Substitutions in a minibinder against a Chryseobacterium DUF1573 domain-containing protein

The target was a DUF1573 domain-containing protein from Chryseobacterium: MKNLKITALLAVLAFSPFYANVFPTDNAPVVRMLADVTWKSESIDVGNIPQGKPKLIRFEFTNTSKKPIIIENVAPSCGCTTADYTKTPILPGKKGFVEASYNAASAGAFMKTVNVTTSDSKTPKTLTFKGTVVAS

The starting design was an 86-residue minibinder: SMAAVRAFRRFERVYRSGNYSLQEIKRRAREVLRPAERLVEADRDQSEQAKENRADIRFMAEEARQNKNAEHIRRYLQGIINIILQ

Modelled complex:
């Protein structure tokens, strides 16, 4: 019997099923999964809304990074939507918002977007709101 | 004191004109930052909110001084003024 099996035994213990039982702590992903920006929701369904009454849709995020975030641009997908947003820097741990005002002029189902450019990302974030305008 | 607020109004007039160099924007920004920082240094309120407000003003002042983007500088100054006026 050769000493080579002692080395193999160490490797076997490293891959044993007991290591799976020891390692399944579910708390580690939370720390590693924090992004620079954490949106409360990126898609909002407002359900049925009355025609001709403007609807406000508020998207909120938390700056989960250690650097300030500035909202540089907010671009709605249509002229039916205007947007407001946090104009001052969002410091680490603080909240910012983007708020769409949808005019609800056209009856029927809708799905609209707002593209948000922030100082922390080269790629715009797309926020979506949807629902159905009900004719009165 | 309203010295920071008056200086911010002067900064805003220059900024909105669209006719400025980065050097002029930074000079006008310092006119806001100095009185804001004097308010922070003179403030003796020991509440946790006041301590956080002073720390936020100091943070934004440093960021504004180092910034090369006129719109970003303006937004830091606005953040400082909002804290002063609350």
């Amino acid at each position: 019997m050769k000493n080579l099996k002692i080395t193999a035994l160490l490797a076997v213990l490293a891959f044993s099923p007991f290591y799976a039982n020891v390692f399944p702590t579910d708390n580690a992903p939370v720390v590693r999964m924090l992004a620079d920006v954490t949106w409360k929701s990126e898609s909002i369904d407002v359900g049925n809304i009355p025609q001709g009454k403007p609807k406000l849709i508020r998207f909120e995020f938390t700056n989960t990074s250690k650097k300030p975030i500035i909202i540089e641009n907010v671009a709605p997908s249509c002229g039916c939507t205007t947007a407001d947003y946090t104009k001052t820097p969002i410091l680490p741990g603080k909240k910012g918002f983007v708020e769409a005002s949808y005019n609800a002029a056209s009856a029927g189902a809708f799905m609209k977007t707002v593209n948000v450019t922030t100082s922390d990302s080269k790629t715009p974030k797309t926020l979506t709101f949807k629902g159905t305008v009900v004719a009165s | 004191s309203m010295a920071a607020v008056r200086a911010f109004r002067r900064f805003e007039r220059v900024y909105r004109s669209g006719n400025y160099s980065l050097q002029e924007i930074k000079r006008r920004a310092r006119e806001v930052l100095r009185p804001a920082e004097r308010l922070v240094e003179a403030d003796r309120d020991q509440s946790e909110q006041a301590k956080e407000n002073r720390a936020d003003i100091r943070f934004m002042a440093e960021e504004a001084r180092q910034n090369k983007n006129a719109e970003h500088i303006r937004r830091y100054l606005q953040g400082i003024i909002n804290i002063i006026l609350q």

All structures and effects on binding were computational predictions, and none was measured.

1. Arg75Gln, in helix 4 of the binder, was predicted to destabilize the starting complex greatly. The arginine had rested against target Ile70 and Pro89 and made a hydrogen bond to the backbone of target Ile71. With glutamine, the binder could not be placed reliably. The shorter, polar side chain probably offered too little hydrocarbon to cover this nonpolar patch.

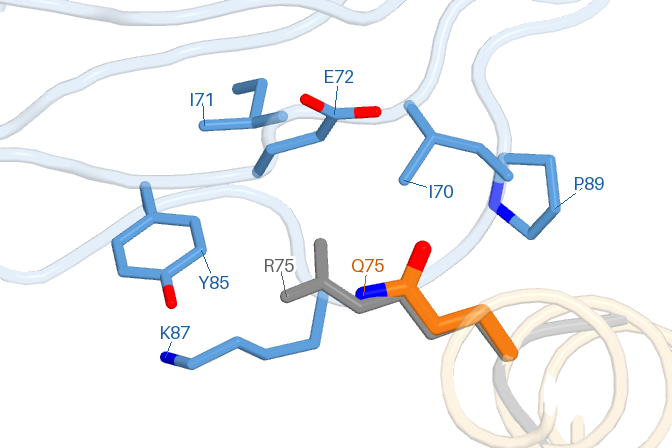
Arg75Gln is overlaid on the earlier pose near target Ile70, Ile71 and Pro89, with the old side chain gray, the new one orange and target residues blue. Dashes in these pictures mark polar contacts in a single prediction; a bond that most other predictions lack is treated as absent in the text.

2. Glu63Arg, in helix 3, made the design far less likely to bind, by the model. The glutamate had lain against target Pro68, whereas the variant had no dependable binding position. Reversing the charge may have caused repulsion from nearby target Lys66 and Lys67.

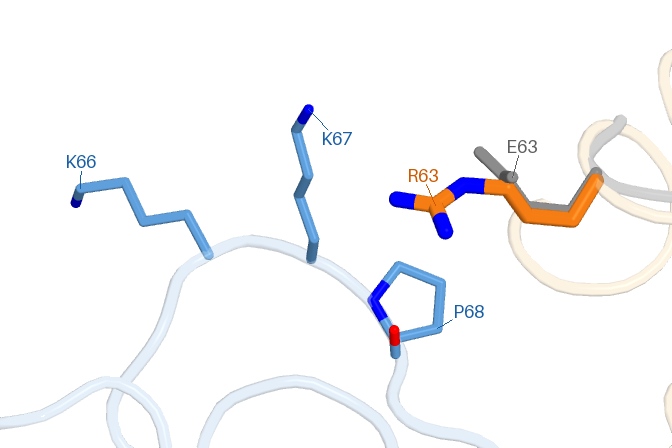
Glu63Arg is overlaid on the earlier pose beside target Lys66, Lys67 and Pro68.

3. For Lys26Met, in helix 2, the predicted effect was neutral. Neither side chain made a lasting contact with the target, which plausibly explained why removing the charge mattered so little. The starting design remained the running best.

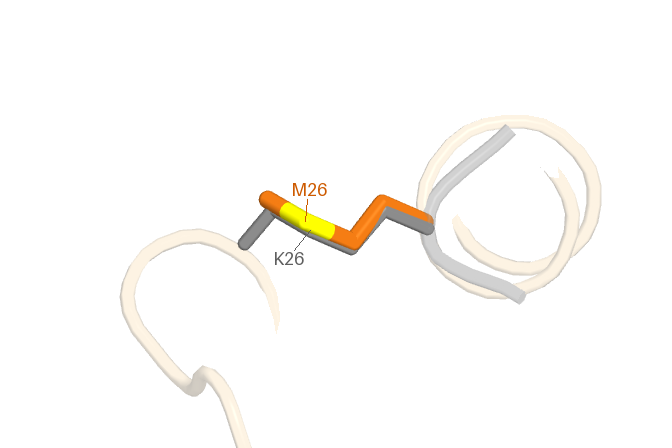
Lys26Met is shown with no target residue close enough to be drawn.

4. Tyr76Arg, in helix 4, had a strongly negative predicted effect. The tyrosine had covered target Pro68, Ile70 and Pro89, and without it the binder's placement became uncertain. Proline rings and isoleucine generally suit a broad aromatic face, for which a flexible, charged chain was probably a poor replacement.

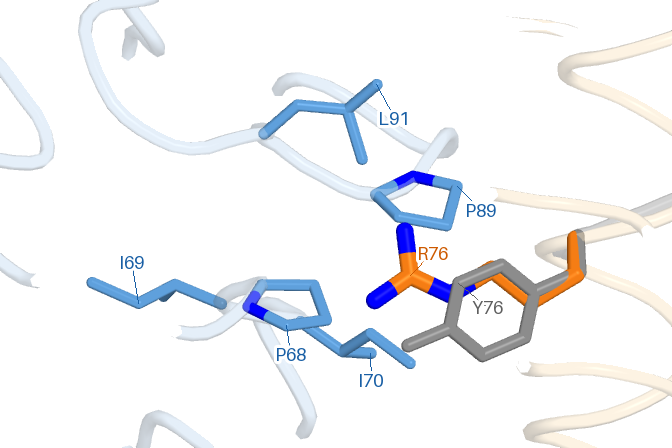
Tyr76Arg is superimposed on the earlier pose by target Pro68, Ile70 and Pro89.

5. Tyr76Val also left the design much less likely to bind, by the model, and no convincing arrangement of the complex emerged. Valine kept the position hydrophobic but presumably could not span target Pro68, Ile70 and Pro89 as the ring had. Tyrosine was retained.

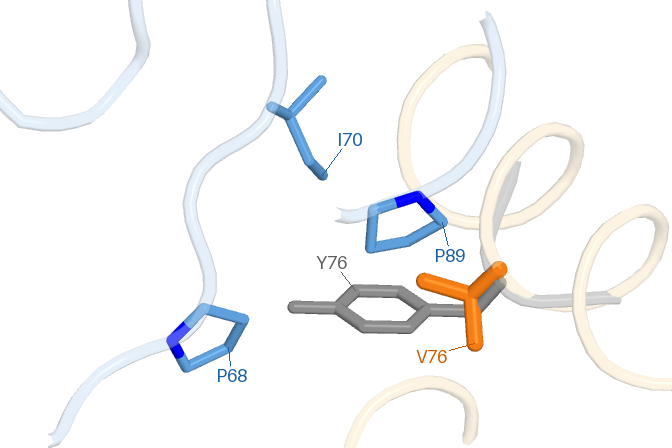
Tyr76Val is set on the earlier pose next to target Pro68, Ile70 and Pro89.

6. His72Arg, in helix 4, was predicted to stabilize the complex. Both side chains packed against target Ile70, but the histidine's hydrogen bond to target Glu72 became a salt bridge. Arginine seemed to suit both neighbors, offering a hydrocarbon stem to one and a positive tip to the other. This variant became the running best.

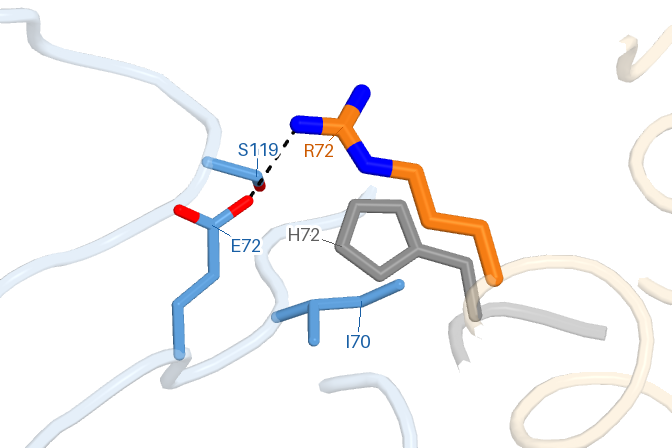
His72Arg is shown with target Ile70, Glu72 and Ser119.

7. Arg75Gln, now made alongside binder Arg72, again had a strongly negative predicted effect. Binder Arg75 had still touched target Ile70 and Pro89 and bonded to the Ile71 backbone, while the glutamine variant lacked a reliable pose. The new salt bridge one helical turn away evidently did not compensate.

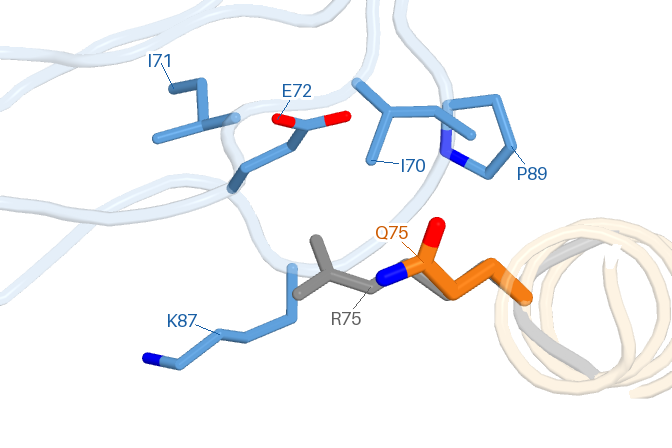
Arg75Gln is overlaid on the earlier pose among target Ile70, Ile71, Glu72, Lys87 and Pro89.

8. Tyr76Met was predicted to destabilize the complex severely. The ring's contacts with target Pro68, Ile70 and Pro89 gave way to an ill-defined interface. Methionine is nonpolar and longer than valine, so the substitutions at this position together suggested a need for the flat, broad shape of tyrosine.

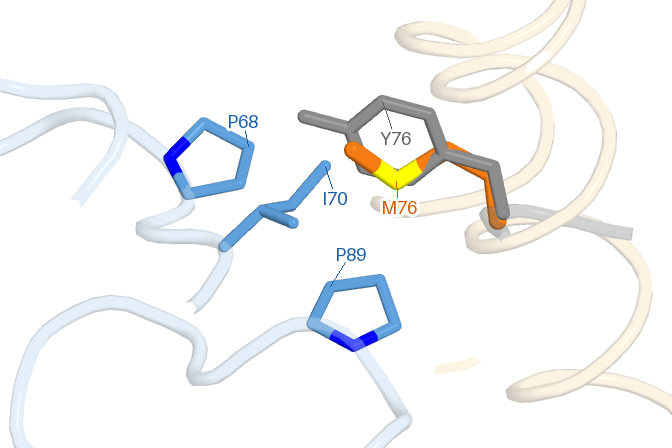
Tyr76Met appears beside target Pro68, Ile70 and Pro89.

9. Phe59Glu, in helix 3, made binding less likely, by the model. Phenylalanine had reached target Pro68, Leu91 and Pro92, but glutamate kept only Pro68. Binder Met60 picked up contacts with target Pro68 and Pro89, while binder Asp56 lost its salt bridge to target Lys94 and binder Arg75 lost touch with target Pro89. A carboxylate was probably a poor match for this nonpolar surface, and the substitution was dropped.

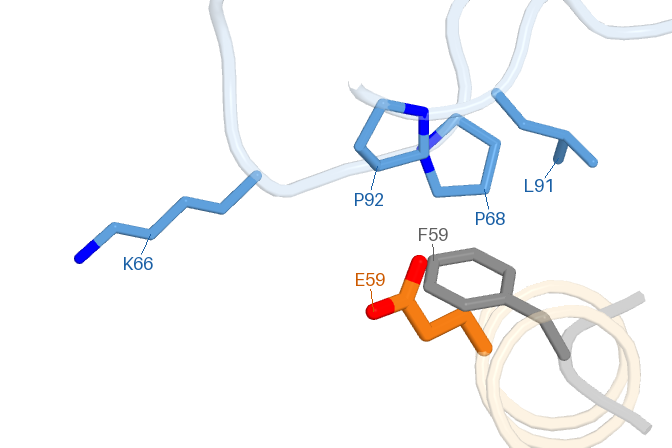
Phe59Glu is shown with target Lys66, Pro68, Leu91 and Pro92.

10. The predicted effect of Arg75Ser was large and negative, and the binder's position could no longer be assigned with confidence. Serine can form hydrogen bonds, but it was presumably too short to reproduce either the arginine's bond to target Ile71 or its packing against target Ile70 and Pro89.

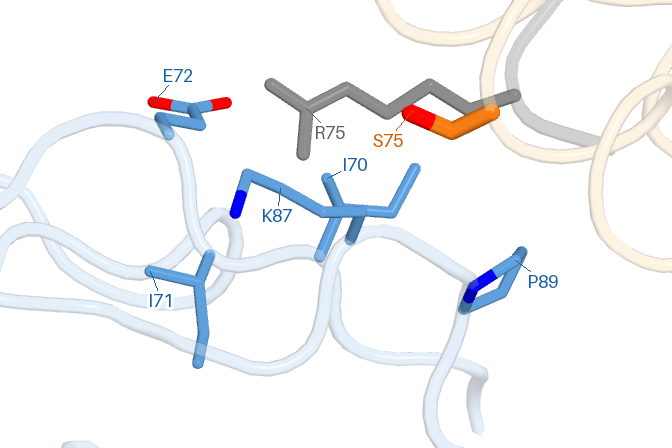
Arg75Ser is superimposed on the earlier pose near target Ile70, Ile71 and Pro89.

11. With Arg72Leu, the design was far less likely to bind, by the model. Arginine had combined packing against target Ile70 with a salt bridge to target Glu72, and the variant had no trustworthy placement. Leucine might have suited the isoleucine, but it offered the glutamate no polar partner, a likely reason for the decline.

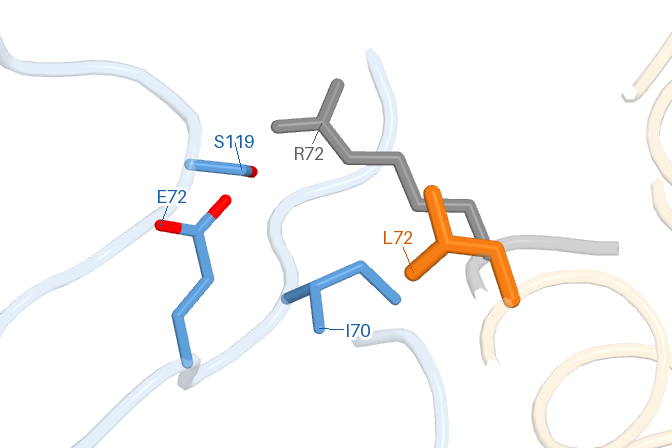
Arg72Leu appears with target Ile70, Glu72 and Ser119.

12. Asn67Glu, in the binder loop between helices 3 and 4, was predicted to stabilize the complex greatly. Neither residue held a persistent contact with the target, so the contacts did not explain the gain. Longer-range attraction to the target's lysines or an effect on the loop's shape was possible. The running best now carried His72Arg + Asn67Glu.

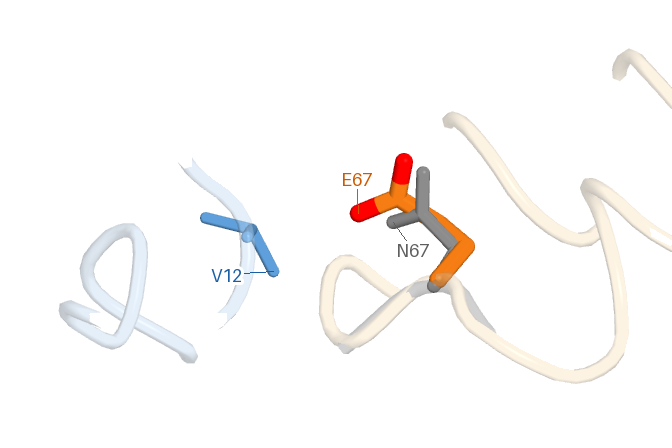
Asn67Glu is shown with target Val12, the old binder overlaid on the new pose.

13. Arg75Gln, repeated on this new running best, was predicted to destabilize the complex sharply. Here the arginine had bonded to the backbones of both target Ile71 and Lys87 while lying against Ile70 and Pro89. Glutamine once more left the binding position unresolved, so the loop substitution had not made it tolerable.

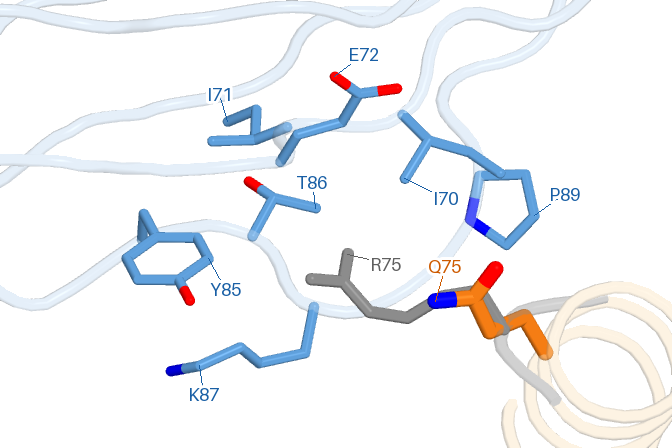
Arg75Gln is shown among target Ile70, Ile71, Lys87 and Pro89.

14. Asp56Asn, in helix 3, had a positive predicted effect. Aspartate had touched target Leu91 and formed a salt bridge with target Lys94, whereas asparagine sat against Pro68 and Leu91 in a shifted pose. Binder Glu52 also lost its bridge to target Lys94, and binder Phe59 left target Leu91 and Pro92 for target Lys67. Binder Met60 gained packing against target Pro68, as did binder Arg75 against target Lys87. A neutral amide may have been easier to accommodate on this nonpolar surface, with the repacking outweighing the lost charge pairs. The substitution joined the running best.

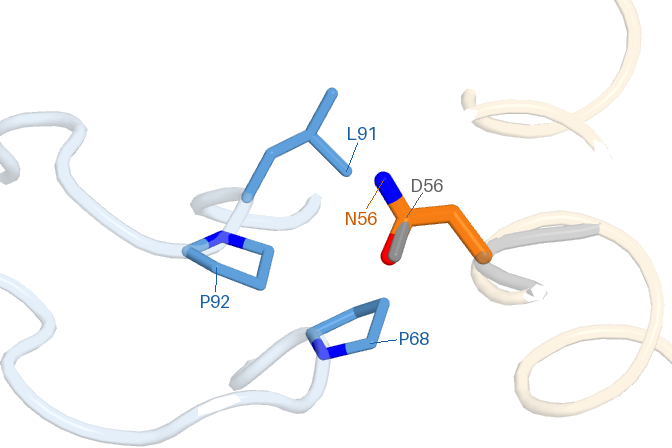
Asp56Asn is shown near target Pro68, Leu91 and Pro92, the old binder overlaid on the new pose.

15. Arg72His, a return to the starting residue, made the design less likely to bind, by the model. In the shifted pose, arginine had packed against target Ile70 and Glu72 without a salt bridge. Histidine kept the Ile70 contact and made a hydrogen bond to Glu72. Several older contacts returned, with binder Glu52 pairing with target Lys94 and binder Phe59 moving from target Lys67 back to Leu91 and Pro92. Binder Asn56 and Met60 both lost target Pro68. Arginine may therefore have helped to sustain the newer arrangement, and it was kept.

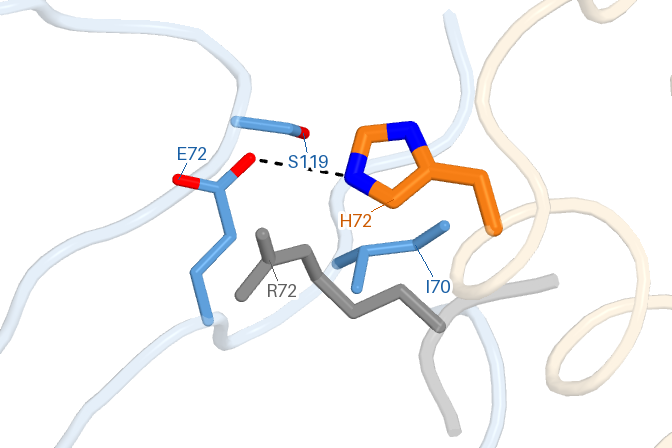
Arg72His is shown beside target Ile70, Glu72 and Ser119.

16. Arg75Met was predicted to stabilize the complex. By this stage the arginine lay against target Lys87 and bonded to the backbones of target Ile71 and Lys87. Methionine gave up those hydrogen bonds and packed against both Ile70 and Lys87. Set beside glutamine and serine, this suggested that a long nonpolar stretch mattered more than hydrogen bonding, although methionine was tried only after the pose had shifted. The variant became the running best.

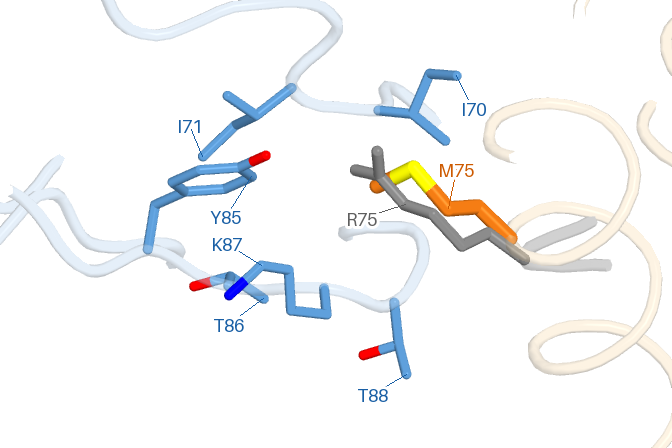
Arg75Met appears with target Ile70, Ile71, Tyr85 and Lys87.

The best design overall carried Asp56Asn + Asn67Glu + His72Arg + Arg75Met. Its interface was predicted with confidence, and it was far more likely to bind than the starting design, by the model.

Its sequence was: SMAAVRAFRRFERVYRSGNYSLQEIKRRAREVLRPAERLVEADRDQSEQAKENRANIRFMAEEARQEKNAERIRMYLQGIINIILQ

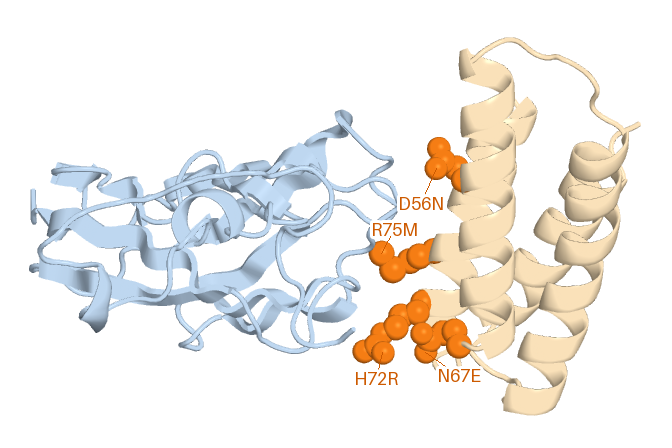
The final complex is shown with the target pale blue, the binder pale orange and the side chains that differ from the start as orange spheres.

The predictions favored a binder whose helices 3 and 4 covered the target's largely nonpolar loop surface at Pro68, Ile70, Pro89 and Leu91. On helix 4, they favored arginine at position 72 beside target Ile70 and Glu72, a long side chain at 75, preferably methionine, against target Ile70 and Lys87, and tyrosine at 76 over target Ile70. On helix 3, they favored neutral asparagine at 56 and aromatic phenylalanine at 59, both against target Pro68. Binder Met60 and Ile83 completed the cover of target Leu91, though neither was varied. Glutamate was strongly favored at binder position 67 despite lacking a stable contact, while salt bridges to target Lys94 appeared dispensable. The predictions argued against shorter polar residues at binder position 75, replacing the ring at 76, leucine at 72, glutamate at 59 and arginine at 63.